Scientist: The target is acyl carrier protein from Phytoplasma.

Its sequence is: MIFNKIRDIIIMHKSSIRKEKITLETRLKEDLGLDSFDAVELVIQLENTFKIKINDEAMQQFKTIRDIVDYIQ

The starting minibinder is: SLREEIEKLLSKIRNLIVEARDFGDAEAFNKLNALLAAVEEGKRKGMDAAQALKFMRQYATPILEYKGRKKAYLDANFGNQ

Colleague: The structures, and whether each change helps or hurts binding, are computed predictions that no measurement has confirmed.

Scientist: What happens with R57T and A60R, both in the binder's third helix?

Colleague: They are predicted to destabilize the complex, so the starting design stays. The mutant removes a long, positive side chain and places another about a helical turn away. Neither design has a reliable placement on the target, so contacts cannot explain the difference.

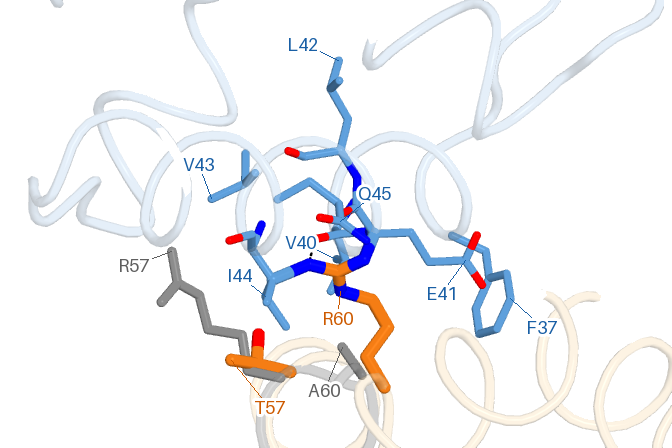
Binder mutations R57T and A60R, with old side chains in gray, new ones in orange, and target residues including Phe37, Val40, Glu41 and Ile44 in blue. Each close-up shows one of several predicted models, with close polar atoms joined by dashes; only those that persist from model to model count as bonds in the text.

Scientist: What about K12P in the first helix, with L53S in the third?

Colleague: This pair is also predicted to destabilize the complex and is dropped. The binding geometry remains uncertain. Proline tends to break helices, and serine supports them less well than leucine, so the binder's own fold may suffer.

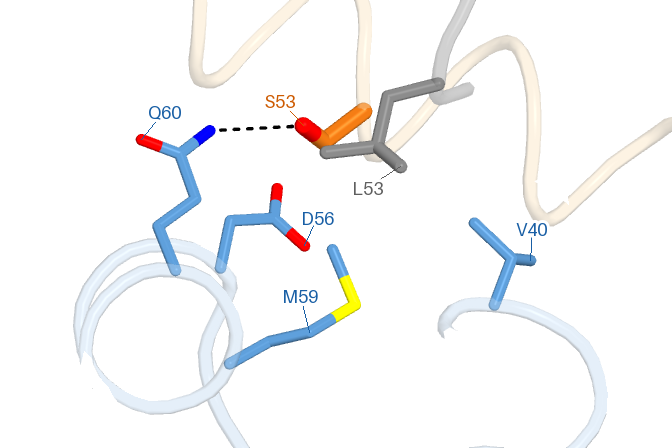
Binder mutation L53S, shown with target Val40, Asp56, Met59 and Gln60.

Scientist: And A26V in the second helix, with M56K in the third?

Colleague: That mutant is predicted to stabilize the complex and becomes the best design so far. The binder now has a well-defined placement, where its Lys56 hydrogen-bonds to target Ser36 and lies against Phe37 and Val40. Lysine plausibly suits this spot because its carbon chain covers hydrophobic surface while its tip reaches a hydroxyl. Binder Val26 makes no consistent target contact, though it could contribute indirectly. Both mutations carry forward.

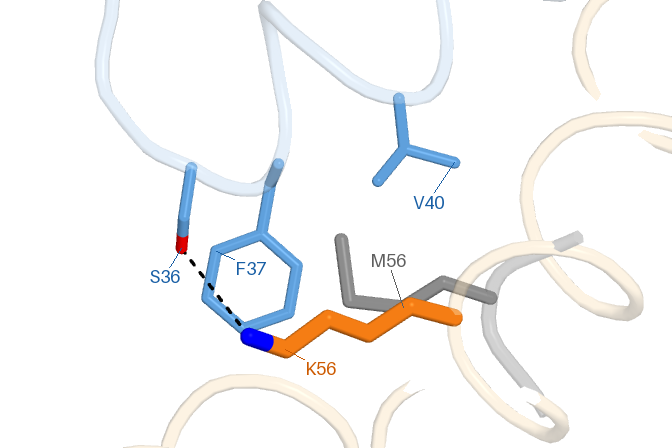
Binder mutation M56K, shown with target Ser36, Phe37 and Val40.

Scientist: On that background, what do A60M and K67D do in the third helix?

Colleague: They are predicted to destabilize the complex, and neither is kept. Beforehand, binder Ala60 rests against target Glu41, and binder Lys67 forms a salt bridge with that same glutamate. Afterward, the placement is uncertain. Methionine may crowd the glutamate, while aspartate would turn attraction into repulsion.

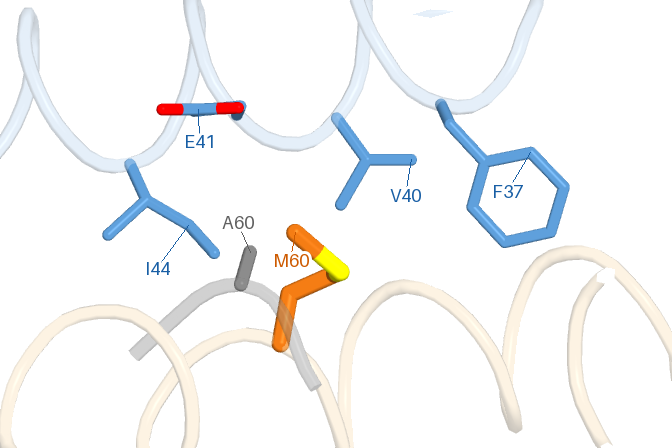
Binder mutation A60M, with target Phe37, Val40, Glu41 and Ile44.

Scientist: How do the neighboring mutations K56V and R57Y fare?

Colleague: A large destabilization is predicted, so the best design so far stands. In that design, binder Arg57 lies against target Val40, forms salt bridges with Glu47 and Asp56, and hydrogen-bonds to the backbone of Ile54. The mutant has no dependable fit. Tyrosine cannot form those salt bridges, and valine lacks the polar tip that binder Lys56 offers target Ser36.

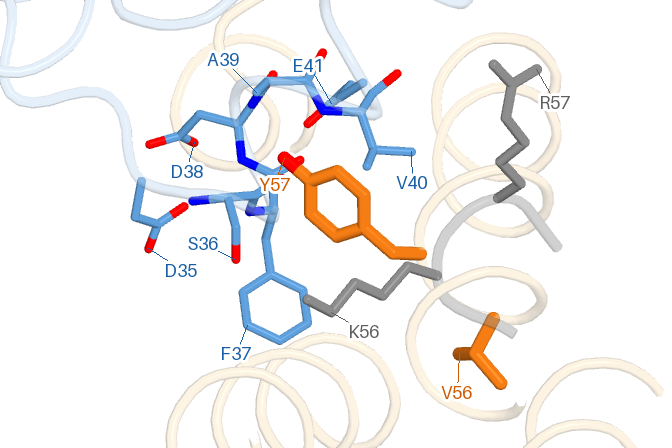
Binder mutations K56V and R57Y, laid onto the earlier design's pose, with target residues Asp35 through Glu41.

Scientist: Suppose those two residues trade places, as K56R and R57K?

Colleague: The swap is predicted to destabilize the complex and is set aside. Both charges survive, yet the binder no longer settles clearly against target Ser36, Glu47 and Asp56. That suggests shape matters too: arginine's broad, flat end can share hydrogen bonds among partners in a way that lysine's compact tip cannot.

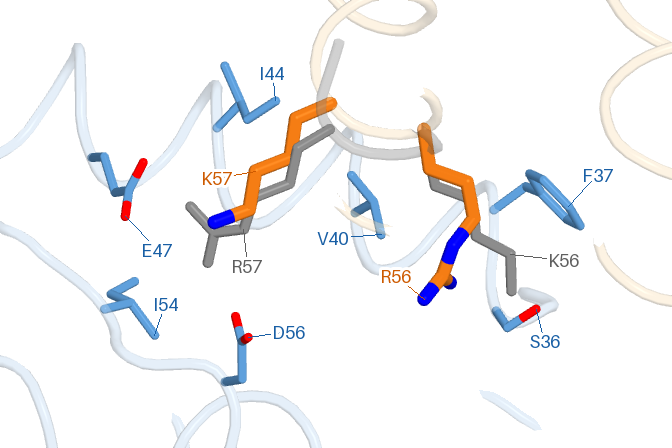
Binder mutations K56R and R57K, with target residues including Ser36, Phe37, Glu47 and Asp56.

Scientist: What comes of K56E with T61L, also in the third helix?

Colleague: Together they are predicted to destabilize the complex strongly, and both are discarded. Binder Thr61 only grazes target Ile44, whereas binder Lys56 engages target Ser36, Phe37 and Val40. The mutant cannot be placed with confidence. I suspect glutamate is unwelcome on this acidic target, but the leucine's effect is not separable.

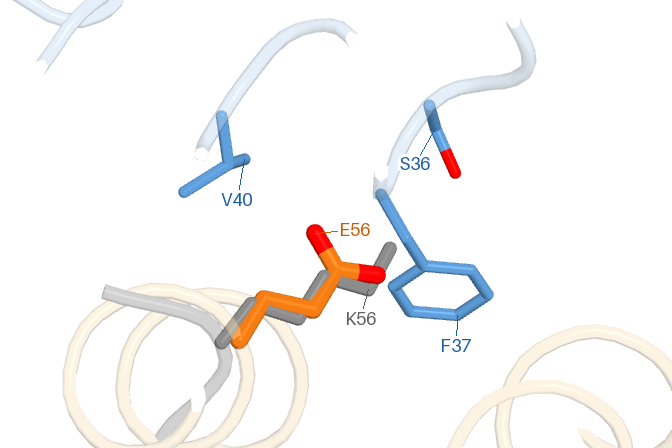
Binder mutation K56E, with target Ser36, Phe37 and Val40.

Scientist: And E5K in the first helix, combined with R57E?

Colleague: These charge reversals are predicted to destabilize the complex greatly, so nothing changes. Binder Glu5 only brushes target Ser36 and Phe37 beforehand. The mutant's contacts are uncertain, but the likelier problem is at binder position 57, where a negative charge replaces the partner of target Glu47 and Asp56.

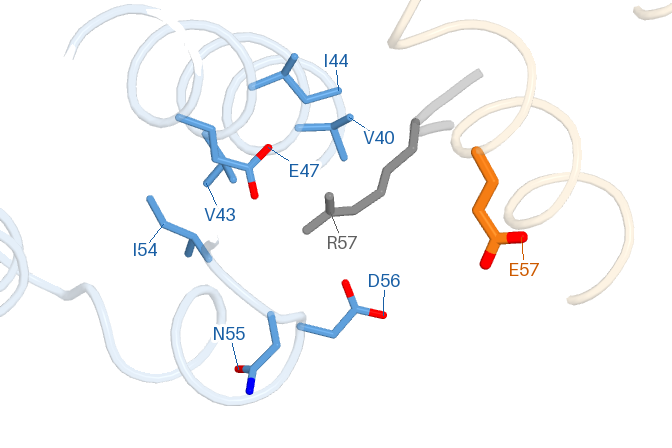
Binder mutation R57E, with target residues including Val40, Glu47, Ile54 and Asp56.

Scientist: What if K56E comes with L64G, farther along the third helix?

Colleague: The complex is predicted to be much less stable, and the mutant is dropped. Binder Leu64 normally nestles against target Glu41, Ile44 and Gln45. Glycine removes that side chain and may loosen the helix, on top of the charge reversal at binder position 56. No clear binding arrangement remains.

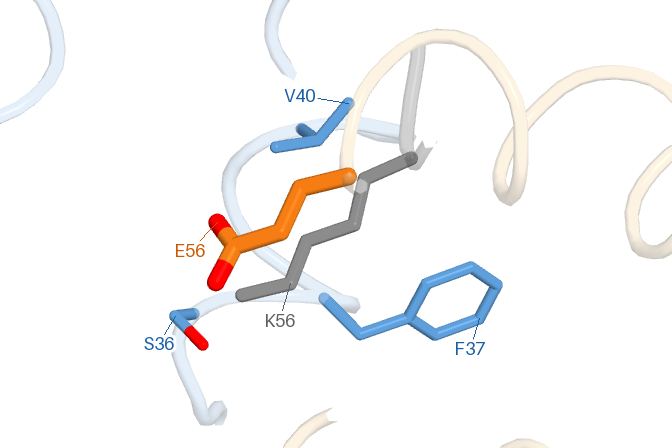
Binder mutation K56E, drawn alongside target Ser36, Phe37 and Val40.

Scientist: How about K8E in the first helix, with A60P?

Colleague: Destabilization is the prediction, so neither carries forward. Binder Lys8 pairs with the charge of target Asp35 and leans on Phe37, while binder Ala60 meets target Glu41. The mutant's position is unresolved. Glutamate could repel target Asp35, and proline could kink the main binding helix.

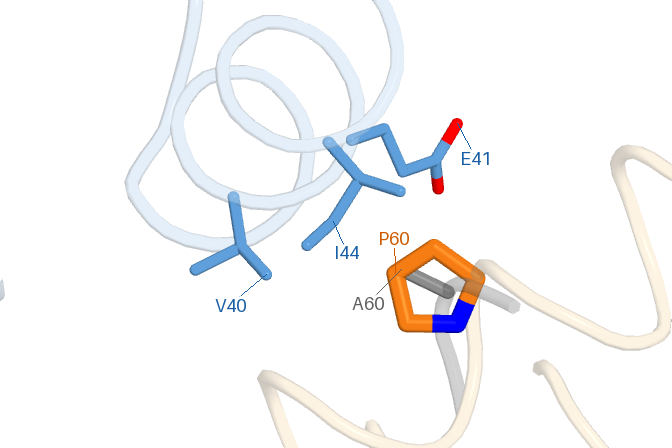
Binder mutation A60P, with target Val40, Glu41 and Ile44.

Scientist: What do R57N and I63G do in the third helix?

Colleague: They are predicted to destabilize the complex severely and are not kept. Binder Ile63 has only a glancing contact with target Glu41, and the mutant has no trustworthy placement. Asparagine is neutral and probably too short to span target Glu47 and Asp56 as arginine does, while glycine may weaken the helix.

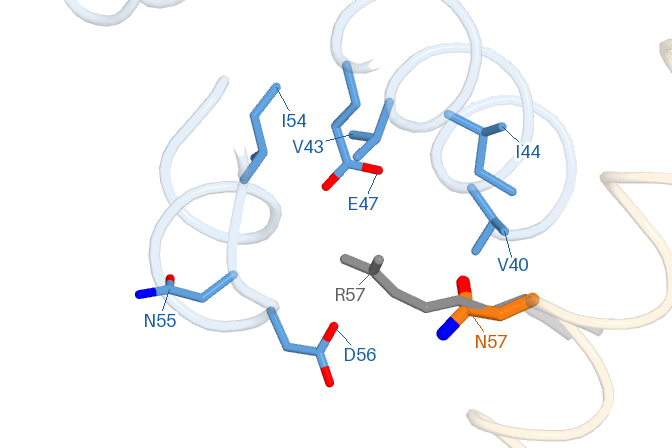
Binder mutation R57N, with target residues including Val40, Glu47, Ile54 and Asp56.

Scientist: And K56L together with T61R?

Colleague: This mutant is predicted to destabilize the complex sharply, leaving the best design so far unchanged. Its contacts cannot be assigned reliably. Leucine is hydrophobic but cannot replace the lysine's hydrogen bond to target Ser36, which may matter. Arginine also adds bulk where binder Thr61 only skims target Ile44.

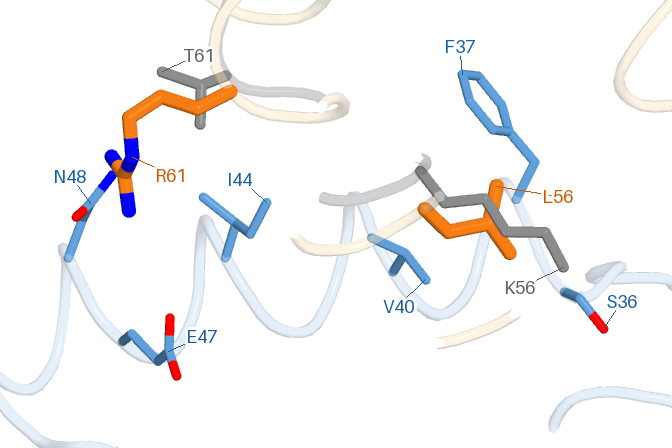
Binder mutations K56L and T61R, with target residues including Ser36, Phe37, Val40 and Ile44.

Scientist: What about R3E in the first helix, with I63K?

Colleague: The pair is predicted to stabilize the complex strongly, giving a new best design so far. Where isoleucine hardly reaches target Glu41, binder Lys63 lies against it and forms a salt bridge, while binder Lys67 loses its own bridge to that residue. Position 63 may be the better place from which to meet this charge. Binder position 3 has no steady target contact before or after, but an indirect contribution is possible, and both mutations stay.

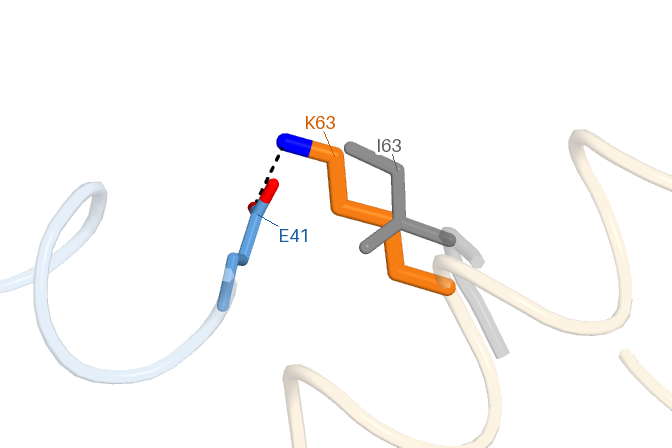
Binder mutation I63K, with target Glu41.

Scientist: From there, how do L53R and A60S fare?

Colleague: They are predicted to destabilize the complex and are dropped. Binder Leu53 sits against target Asp56, Met59 and Gln60, and arginine trades that packing for a salt bridge to Asp56. Binder Ser60 still touches target Glu41, which gains packing from binder Leu64 but loses it from Lys63. The new salt bridge apparently does not make up for the other changes.

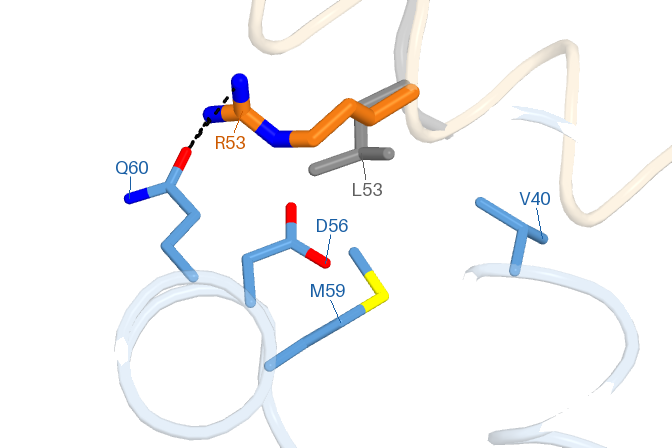
Binder mutation L53R, with target Val40, Asp56, Met59 and Gln60.

Scientist: What happens with E5N and L53N?

Colleague: The prediction is a strongly destabilized complex, so neither stays. Binder Glu5 by now hydrogen-bonds to target Ser36, whereas Asn5 merely brushes Ser36 and Phe37. Binder Asn53 only grazes target Asp56 and Gln60, giving up the leucine's packing. A close approach between like charges, binder Arg57 and target Lys53, also disappears, but that relief seems too small to offset the losses.

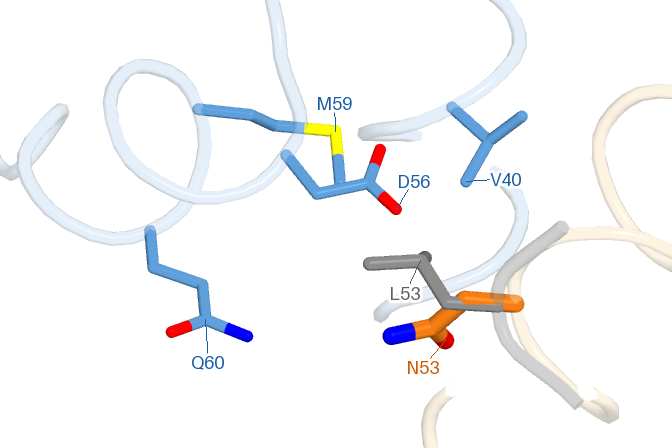
Binder mutation L53N, with target Val40, Asp56, Met59 and Gln60.

Scientist: And L9Q in the first helix, with P62V in the third?

Colleague: These are predicted to stabilize the complex, and the mutant becomes the best design so far. Binder Gln9 rests on target Phe37 as leucine does, and binder position 62 has no lasting target contact either way. Elsewhere, binder Leu64 gains packing with target Glu41, while binder Leu53 loses it with target Met59. The contacts do not clearly explain the gain, though replacing proline may make the third helix more regular.

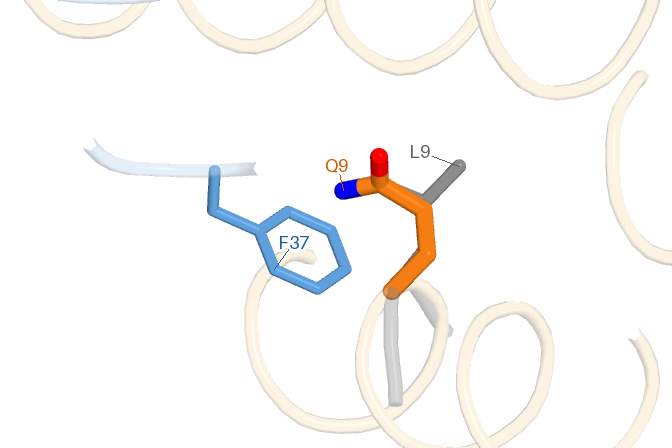
Binder mutation L9Q, with target Phe37.

Scientist: What is the effect of A60R with L64A?

Colleague: They are predicted to destabilize the complex heavily and are discarded. Beforehand, binder Ala60 fits against target Val40 and Glu41, and binder Leu64 covers target Glu41, Ile44 and Gln45. The mutant lacks a convincing placement. Arginine probably crowds a tight spot, while alanine leaves a gap where leucine fits.

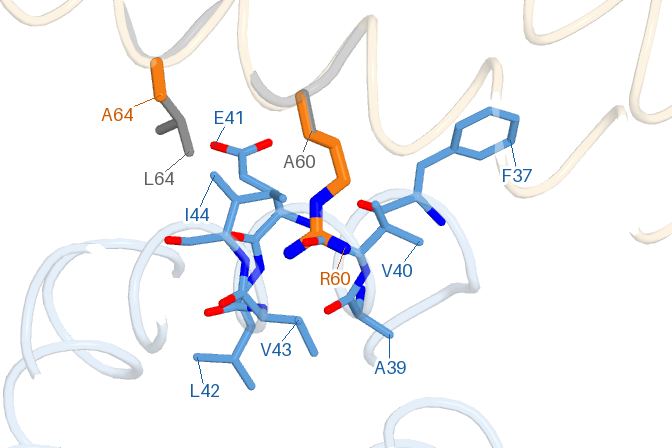
Binder mutations A60R and L64A, laid onto the earlier design's pose, with target residues including Phe37, Val40, Glu41 and Ile44.

Scientist: How about E5D with A60N?

Colleague: That combination is predicted to destabilize the complex greatly and is not kept. Binder Asp5 keeps the charge but loses the hydrogen bond to target Ser36, only skimming it and Phe37, perhaps because it is shorter. Binder Asn60 still meets target Val40 and Glu41, but packing is lost between binder Leu53 and target Gln60, and between binder Lys63 and target Glu41. The extra bulk may nudge the helix away.

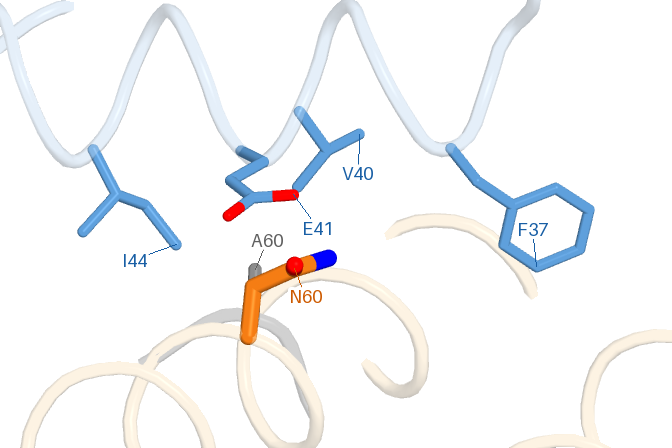
Binder mutation A60N, with target Phe37, Val40, Glu41 and Ile44.

Scientist: Which design is best overall?

Colleague: The one carrying R3E, L9Q, A26V, M56K, P62V and I63K. It is predicted to form a far more stable complex than the starting design, with a confidently modelled interface.

Its sequence is: SLEEEIEKQLSKIRNLIVEARDFGDVEAFNKLNALLAAVEEGKRKGMDAAQALKFKRQYATVKLEYKGRKKAYLDANFGNQ

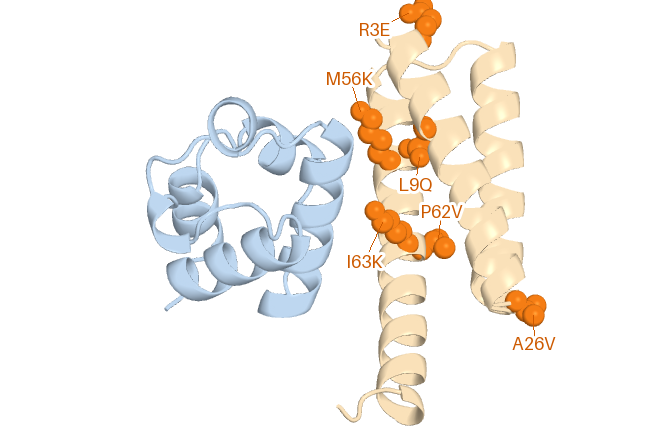
The whole final complex, with the target in pale blue, the binder in pale orange, and side chains that differ from the start as orange spheres.

Scientist: So what does this target want from a binder?

Colleague: The predictions favor a third helix whose long, positive side chains both cover surface and reach polar partners. Binder Lys56 serves target Ser36, Phe37 and Val40. Binder Arg57 lies over target Val40 and Ile44 while reaching Glu47, Asp56 and the Ile54 backbone. Binder Lys54 and Lys63 pair with target Asp56 and Glu41, respectively.

Around these, the predictions favor leucines at binder positions 53 and 64 for packing, and a small alanine at 60. In the first helix, binder Glu5 reaches target Ser36, while binder Lys8, Gln9 and Lys12 gather around target Phe37.

They disfavor acidic or uncharged replacements at binder positions 56 and 57, swapping that lysine and arginine, larger residues at 60, polar ones at 53, and new glycines or prolines within the helices. Because the mutations come in pairs, each preference at a single position remains an inference.